A polar protein surface poses a chemical problem for any binder. Its charged side chains and exposed backbone groups are already well served by water, so a partner must replace that water with equally good hydrogen bonds while finding something to pack against. The site considered here, on a cytidyltransferase-like domain-containing protein, is largely of this kind. The binder is a helical minibinder of 88 residues.

Target sequence: MGEVVRDHKRLASMIENLQSRGKRVVFCNGCFDVIHVGHIRCLKGAKAIGDVLVVGINSDSSVRGLKGPKYPLMPEEERMEIVAALRDVDYVTCFSEPSADSIILKLKPDVHAKGTDYTRENVPERETVLSYGGEIAIVGDPKNHSSTHLKKEFLKKGHALEGEL

Starting binder sequence: SKEAERSAKIAQKFVAKLVKSGKPLSEEDKKKFYELAKNKEFRKQSRKVSPKLSQAAKAAEDEEEKARLETAYALFKKLMEEAGEANQ

The predicted pose of the binder on its target:
């Protein structure tokens, strides 16, 4: 089961240690206020492209600010516990800002993963991720374009790497 | 940035050695890698090279080339892990 780590400085140190050992850290964010299969598919896709999956959950106050006073339906402590129980989740943290930019900048994950509702170009946190050299990935229900493009790219570069290095 | 490009080229050279040899690096080359891995930008670029090697292995049509790339991928991941441990 994943570990809940509310202390952002402690979590940042843990991530840096993982990265120093060559582990790719993937970060996803969301409210996770009533889990559904779409959440599961996104988290599975996110875990599949890295070694460690960290999930940032909006605090109760953050959700209330985004969605209004009737939300969230479940308190952040329960939402965090549920997400930490998911097989693919290694760490769970909480943030109170309206967007994930601040927590992403503190943690500097290798990959920021979003669901298929986004494109790489319209991810709200795009500029923050790019500012420290991170990558953006779109995960979840698959789009069947990546295998063909990757084959073309790596066949050209793989040949050059083998010959030139 | 220039630092990022230099780091990526160096990381790629270590990968090339692993692909060509199919064996762990010499102790001398491991020590060179460990020293470079003290630098955050070099570690970041090394982590970016690793999944590209895995993807290249998955895309390879020749089974012998695929096996060589998979071996190099496993050795490079182990090298990065060892570097992190050595530099603690």
């Amino acid at each position: 089961m994943g570990e809940v780590v509310r202390d952002h400085k402690r979590l940042a140190s843990m991530i840096e240690n993982l990265q120093s050992r060559g582990k790719r850290v993937v970060f996803c964010n969301g409210c996770f206020d009533v889990i559904h299969v779409g959440h599961i598919r996104c988290l599975k896709g996110a875990k599949a492209i890295g070694d460690v999956l960290v999930v940032g959950i909006n605090s109760d106050s953050s959700v209330r600010g985004l969605k209004g006073p009737k939300y969230p339906l479940m308190p952040e402590e329960e939402r965090m516990e549920i997400v930490a129980a998911l097989r693919d989740v290694d760490y769970v943290t909480c943030f109170s800002e309206p967007s994930a930019d601040s927590i992403i900048l503190k943690l500097k994950p290798d990959v920021h993963a979003k669901g298929t509702d986004y494109t790489r170009e319209n991810v709200p946190e795009r500029e923050t991720v790019l500012s420290y050299g991170g990558e953006i990935a779109i995960v979840g229900d698959p789009k069947n374009h990546s295998s063909t493009h990757l084959k073309k790219e790596f066949l050209k570069k793989g040949h050059a790497l083998e010959g030139e290095l | 940035s220039k630092e990022a490009e230099r780091s990526a080229k160096i990381a790629q050279k270590f990968v090339a050695k692993l692909v060509k040899s199919g064996k762990p690096l010499s102790e001398e080359d491991k020590k060179k890698f460990y020293e470079l891995a003290k630098n955050k930008e070099f570690r970041k670029q090394s982590r970016k090279v690793s999944p590209k090697l895995s993807q290249a292995a998955k895309a390879a049509e020749d089974e012998e080339e695929k096996a060589r790339l998979e071996t190099a991928y496993a050795l490079f991941k182990k090298l990065m892990e060892e570097a992190g441990e050595a530099n603690q």

Every structure described, and every gain, loss or tie, is a computational estimate rather than a measurement. At the start, the binder meets the target mainly through helices 3 and 4. Each step makes one or more replacements in the working design, the best binder so far, and is compared with it.

## Step 1: binder positions 16 and 48

Problem: Is Ala16Phe + Lys48Val predicted to let the binder engage the target more strongly?

Solution: No, far less strongly in the prediction, and the pair is dropped. The binder's Ala16, in helix 1, has no steady contact with the target. Its Lys48, in helix 3, hydrogen-bonds to the backbone of target Gly133 and packs against Glu135. The variant has no reliable binding pose. Valine cannot make that side-chain hydrogen bond, and a bulky phenylalanine might disturb the binder's fold, so either could be responsible.

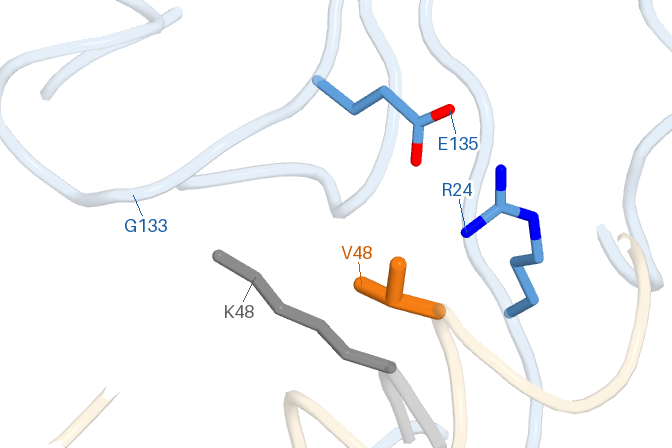
Lys48Val near target Arg24, Gly133 and Glu135, with the old side chain in gray, the new one in orange and target residues in blue. Only one of the repeated predictions is pictured each time, with dashes for its possible hydrogen bonds; only those that persist from model to model count as bonds in the text.

## Step 2: binder position 81

Problem: Suppose Glu81Pro were present. Would the design be expected to become a poorer binder?

Solution: Yes, a much poorer one is predicted, so Glu81 stays. This helix 4 residue makes a backbone-to-backbone hydrogen bond with target Arg21, whereas the proline variant cannot be placed on the target with confidence. Proline lacks an amide hydrogen and restricts the backbone, so it plausibly distorts the helix that presents this contact.

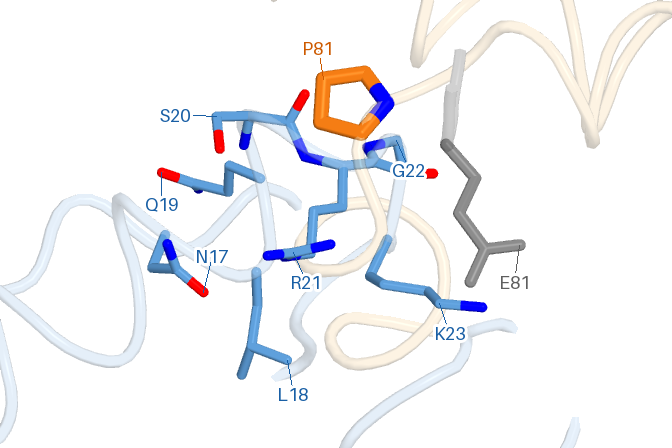
Glu81Pro beside target residues Asn17 through Lys23, with the variant laid onto the earlier pose.

## Step 3: binder position 52

Problem: Is Lys52Ala expected to be affinity-enhancing or affinity-reducing?

Solution: It is expected to be strongly reducing, and is discarded. Lys52 lies in helix 3 and has no lasting contact with the target, yet the alanine variant loses its well-defined pose. The contacts do not explain this result.

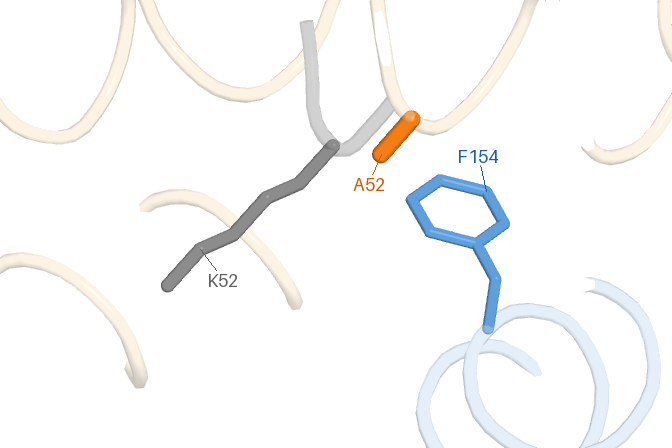
Lys52Ala, shown with target Phe154.

## Step 4: binder position 55

Problem: Indicate whether Gln55Val raises, lowers or preserves predicted binding to the target.

Solution: It raises predicted binding, and Val55 enters the working design. Neither glutamine nor valine at this helix 3 position touches the target steadily. Trading a flexible polar side chain for a compact hydrophobic one may act indirectly, but no new contact accounts for the gain.

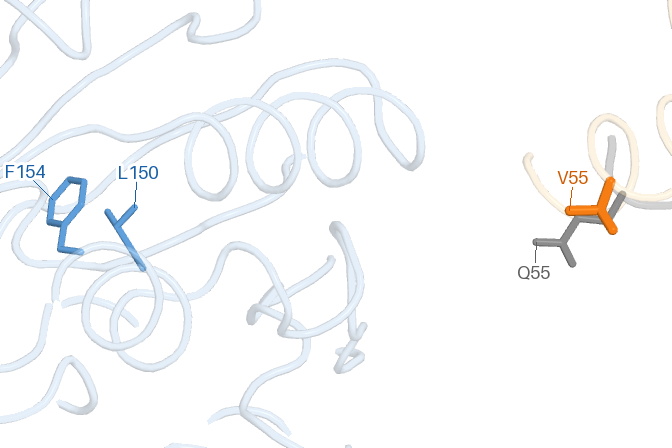
Gln55Val, shown with target Leu150 and Phe154.

## Step 5: binder position 48

Problem: Choose one label for the predicted effect of Lys48Tyr: beneficial, detrimental or neutral.

Solution: Detrimental, by a wide computed margin, so lysine is retained. The variant has no dependable pose to replace the one in which Lys48 meets target Gly133 and Glu135. Tyrosine can donate a hydrogen bond, but it is rigid and uncharged. The ring may fit poorly here, or this version of the binder may rely on the lysine's contacts.

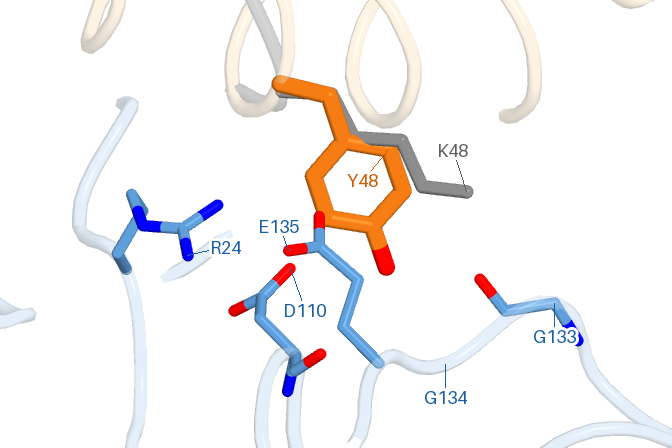
Lys48Tyr laid onto the earlier pose, near target Arg24, Asp110, Gly133, Gly134 and Glu135.

## Step 6: binder positions 44 and 48

Problem: In the model, will Lys44Glu + Lys48Ala let the binder hold the target more tightly?

Solution: No, the modelled hold is far weaker, and neither replacement is kept. These binder lysines sit one turn apart on helix 3 and hydrogen-bond to the backbone of target Tyr132 and Gly133, respectively. No convincing complex emerges without them. Neither glutamate nor alanine offers a side-chain donor, and glutamate also reverses the charge, though the two effects cannot be separated here.

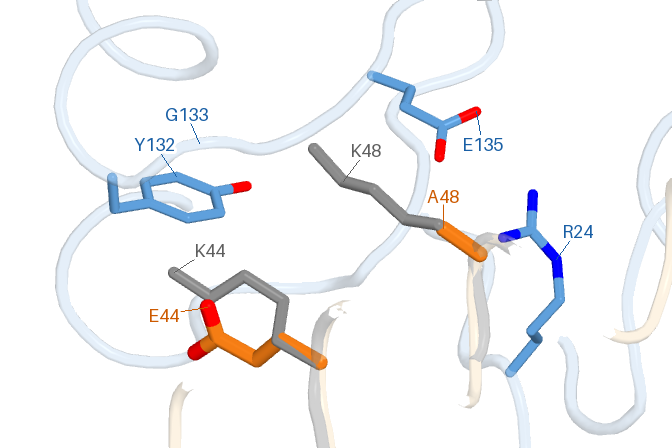
Lys44Glu + Lys48Ala laid onto the earlier pose, near target Arg24, Tyr132, Gly133 and Glu135.

## Step 7: binder position 43

Problem: Suppose the binder carried Arg43Phe. Would its predicted binding suffer?

Solution: Yes, predicted binding falls sharply, and the replacement is set aside. The binder's Arg43, in helix 3, rests against target Ser20; with phenylalanine, the binder's placement becomes uncertain. A rigid, nonpolar ring probably suits this small polar neighbour less well than a flexible chain with a polar tip.

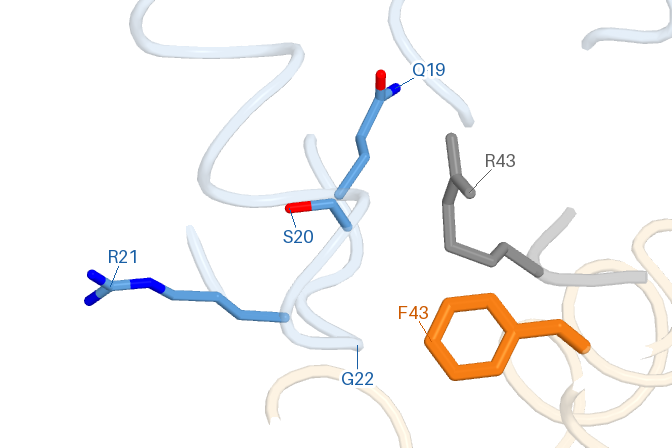
Arg43Phe beside target Gln19, Ser20, Arg21 and Gly22.

## Step 8: binder position 44

Problem: Should Lys44Gln be expected to enhance or reduce affinity?

Solution: A large reduction is expected, so Lys44 remains. The lysine hydrogen-bonds to the backbone of target Tyr132, while the glutamine variant finds no trustworthy pose. Glutamine can donate hydrogen bonds too, but is shorter and neutral. Together with step 6, this suggests that reach, positive charge or both matter at this position.

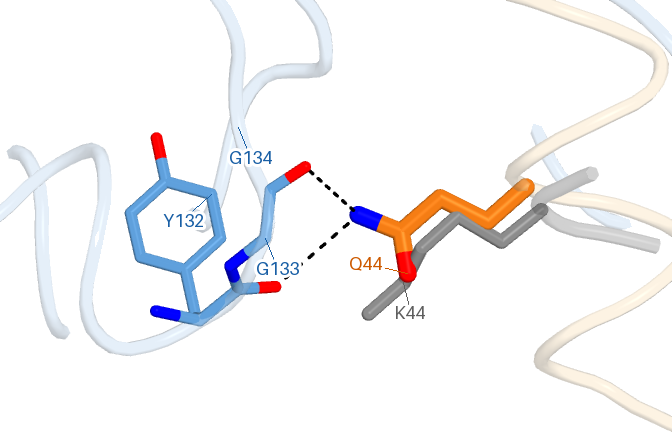
Lys44Gln near target Tyr132, Gly133 and Gly134.

## Step 9: binder positions 48 and 51

Problem: Does Lys48Arg + Pro51Asn raise, lower or preserve computed binding?

Solution: It lowers computed binding greatly, and the pair is not adopted. Beforehand, the binder's Lys48 meets target Gly133 and Glu135, and its Pro51, also in helix 3, packs against Arg24. Afterward there is no reliable pose. Arginine keeps the charge but changes the shape of the donor, while asparagine puts a polar group at a packing contact. Either might cause the loss.

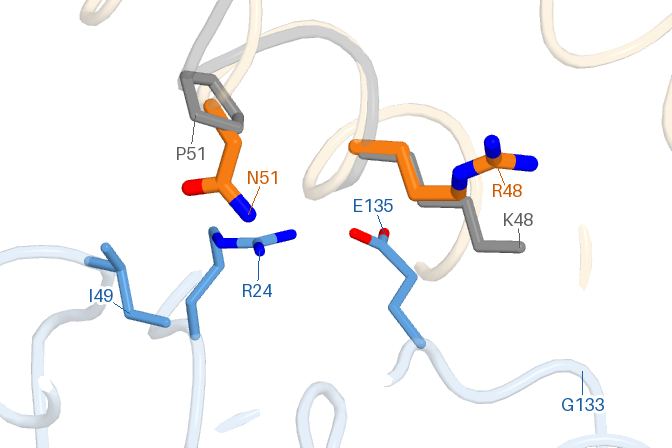
Lys48Arg + Pro51Asn laid onto the earlier pose, near target Arg24, Ile49, Gly133 and Glu135.

## Step 10: binder position 51

Problem: Is Pro51Phe best labelled beneficial, detrimental or neutral in the prediction?

Solution: Beneficial, with a large predicted gain, and Phe51 joins Val55 in the working design. Where proline packs only against target Arg24, phenylalanine reaches both Arg24 and Ile49. A flat ring can lie along an arginine while covering a hydrophobic neighbour, which is a likely source of the gain.

The pose also shifts. The binder's Arg47 loses a backbone hydrogen bond with target Arg24, and its Lys77 loses a salt bridge with target Asp51. The new arrangement apparently more than repays those losses.

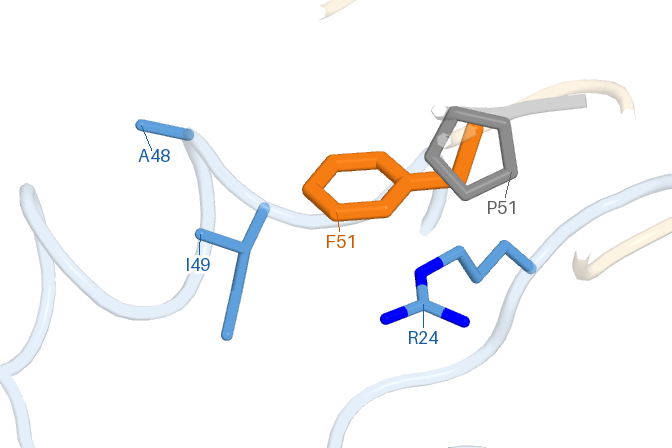
Pro51Phe beside target Arg24, Ala48 and Ile49.

## Step 11: binder position 51

Problem: Is Phe51Leu expected to make the binder engage the target more strongly?

Solution: No, much weaker engagement is expected, and Phe51 stays. The ring packs against target Arg24 and Ile49, but the leucine variant settles into no clear pose. Hydrophobicity alone therefore seems insufficient: leucine is smaller and branched, with no flat face to present to the arginine.

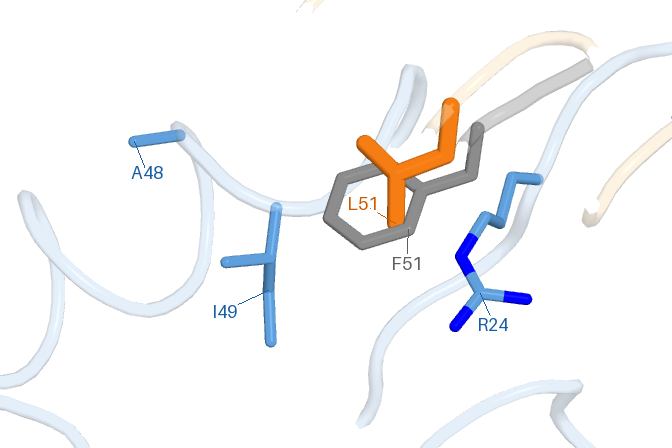
Phe51Leu beside target Arg24, Ala48 and Ile49.

## Step 12: binder positions 43 and 50

Problem: Suppose Arg43Gln + Ser50Ala were introduced. Would the model describe a poorer binder?

Solution: No, it predicts a better one, and both helix 3 replacements are carried forward. Gln43 packs against target Ser20 as arginine did, and position 50 has no steady target contact before or after. Elsewhere, the binder's Lys40 gains packing and a salt bridge with target Glu16, and its Lys77 gains a hydrogen bond to the backbone of target Gly22.

Glutamine remains flexible and polar, unlike the phenylalanine of step 7, and alanine generally favours a helix more than serine does. Both could help, but neither is tested alone.

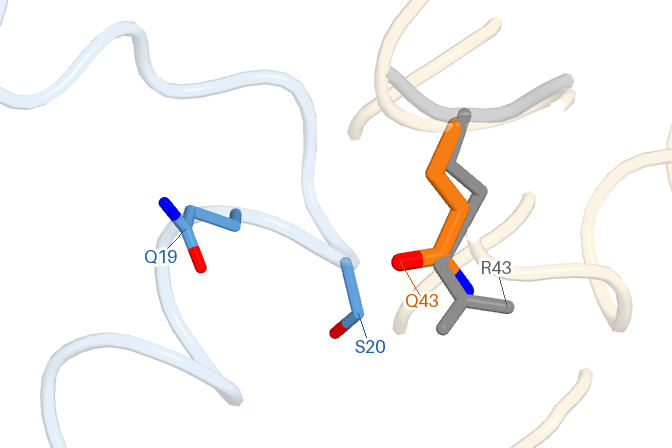
Arg43Gln beside target Gln19 and Ser20.

## Step 13: binder positions 47 and 88

Problem: Is the expected effect of Arg47His + Gln88Tyr to enhance affinity or to reduce it?

Solution: It is expected to reduce affinity greatly, so both are rejected. The binder's Arg47, in helix 3, hydrogen-bonds to the backbone of target Gln19, forms a salt bridge with Asp110, and packs against both of these as well as Gly22 and Lys23. Gln88, at the binder's tail, hydrogen-bonds to target Arg21. The variant yields no credible pose. Histidine is short and usually neutral, making it an unlikely substitute for this arginine, although the tyrosine may share the blame.

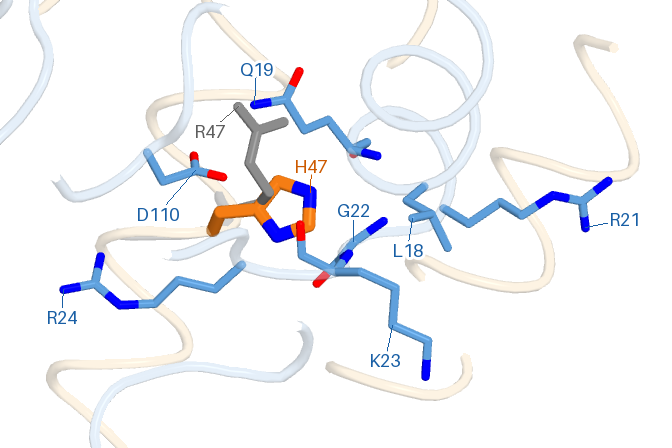
Arg47His laid onto the earlier pose, with nearby target residues including Gln19, Gly22, Lys23 and Asp110.

## Step 14: binder positions 81 and 85

Problem: Indicate whether Glu81Met + Glu85Pro is predicted to raise, lower or preserve binding.

Solution: It lowers predicted binding steeply, and both glutamates stay. These helix 4 residues engage target Arg21, Glu81 through the backbone and Glu85 through a salt bridge. The variant cannot be positioned reliably. Methionine could in principle keep a backbone bond, whereas proline removes the salt bridge and may disrupt the helix. The pair also strips two negative charges from beside an arginine, so the cause remains unresolved.

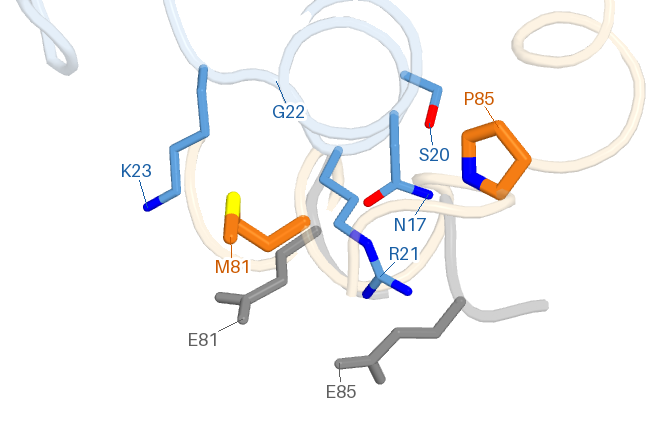
Glu81Met + Glu85Pro laid onto the earlier pose, near target Asn17, Ser20, Arg21, Gly22 and Lys23.

## Step 15: binder positions 48 and 73

Problem: Choose a label for the computed effect of Lys48Ser + Tyr73Asn: beneficial, detrimental or neutral.

Solution: Neutral. Predicted binding is about the same, and the working design is unchanged. Ser48 gives up the lysine's contacts with target Gly133 and Glu135 and only grazes Arg24. In helix 4, Tyr73 brushes target Asp51, while Asn73 makes no steady contact. The binder's Lys77 also loses its hydrogen bond to target Gly22.

Lys48 is thus dispensable in this setting. The earlier replacements there all precede Phe51, so a better-anchored binder may tolerate the loss, though serine's own properties or Asn73 could also explain it.

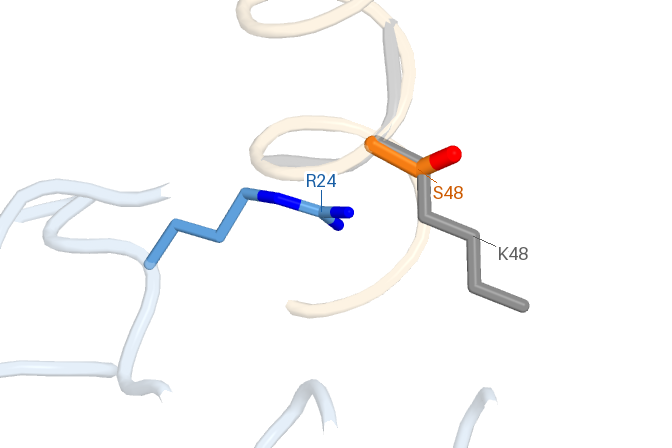
Lys48Ser near target Arg24, with the old binder laid onto the new pose.

## The final design

The best design overall comes from step 12 and carries Arg43Gln + Ser50Ala + Pro51Phe + Gln55Val. It is predicted to bind far better than the starting design, with a confidently modelled interface.

Final binder sequence: SKEAERSAKIAQKFVAKLVKSGKPLSEEDKKKFYELAKNKEFQKQSRKVAFKLSVAAKAAEDEEEKARLETAYALFKKLMEEAGEANQ

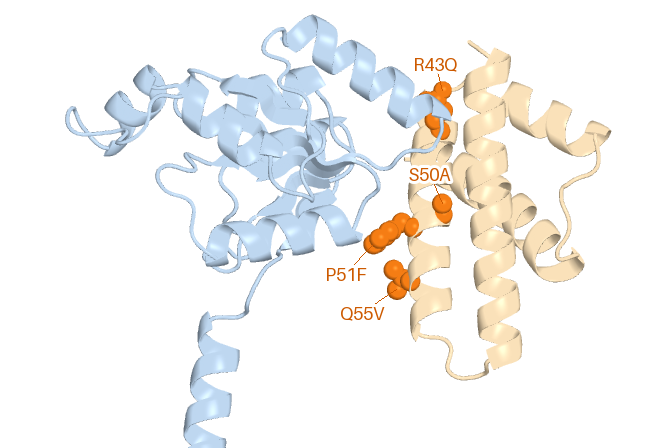
The whole final complex, with the target in pale blue, the binder in pale orange and side chains that differ from the start as orange spheres.

## What this target wants from a binder

The predictions favour a largely polar interface with one aromatic anchor. On binder helix 3, that anchor is Phe51, against target Arg24 and Ile49. Around it, they favour long, positive side chains: Arg47 for target Asp110 and the Gln19 backbone, Lys44 for the Tyr132 backbone, and Lys40 for Glu16. Position 43 appears to suit a flexible polar residue beside target Ser20. Lys48 supplies contacts with target Gly133 and Glu135, but is negotiable in at least one setting.

Helix 4 and the tail complete the modelled interface. Lys77 meets target Gly22 and Asp51, Met80 packs against Gly22, and Glu81, Glu85 and Gln88 engage Arg21. Lys52 and Val55 are also favoured, despite having no steady target contacts.

The predictions argue against proline in the contacting end of helix 4, phenylalanine at 43, tyrosine at 48, leucine in place of Phe51, and shorter neutral or acidic residues at 44.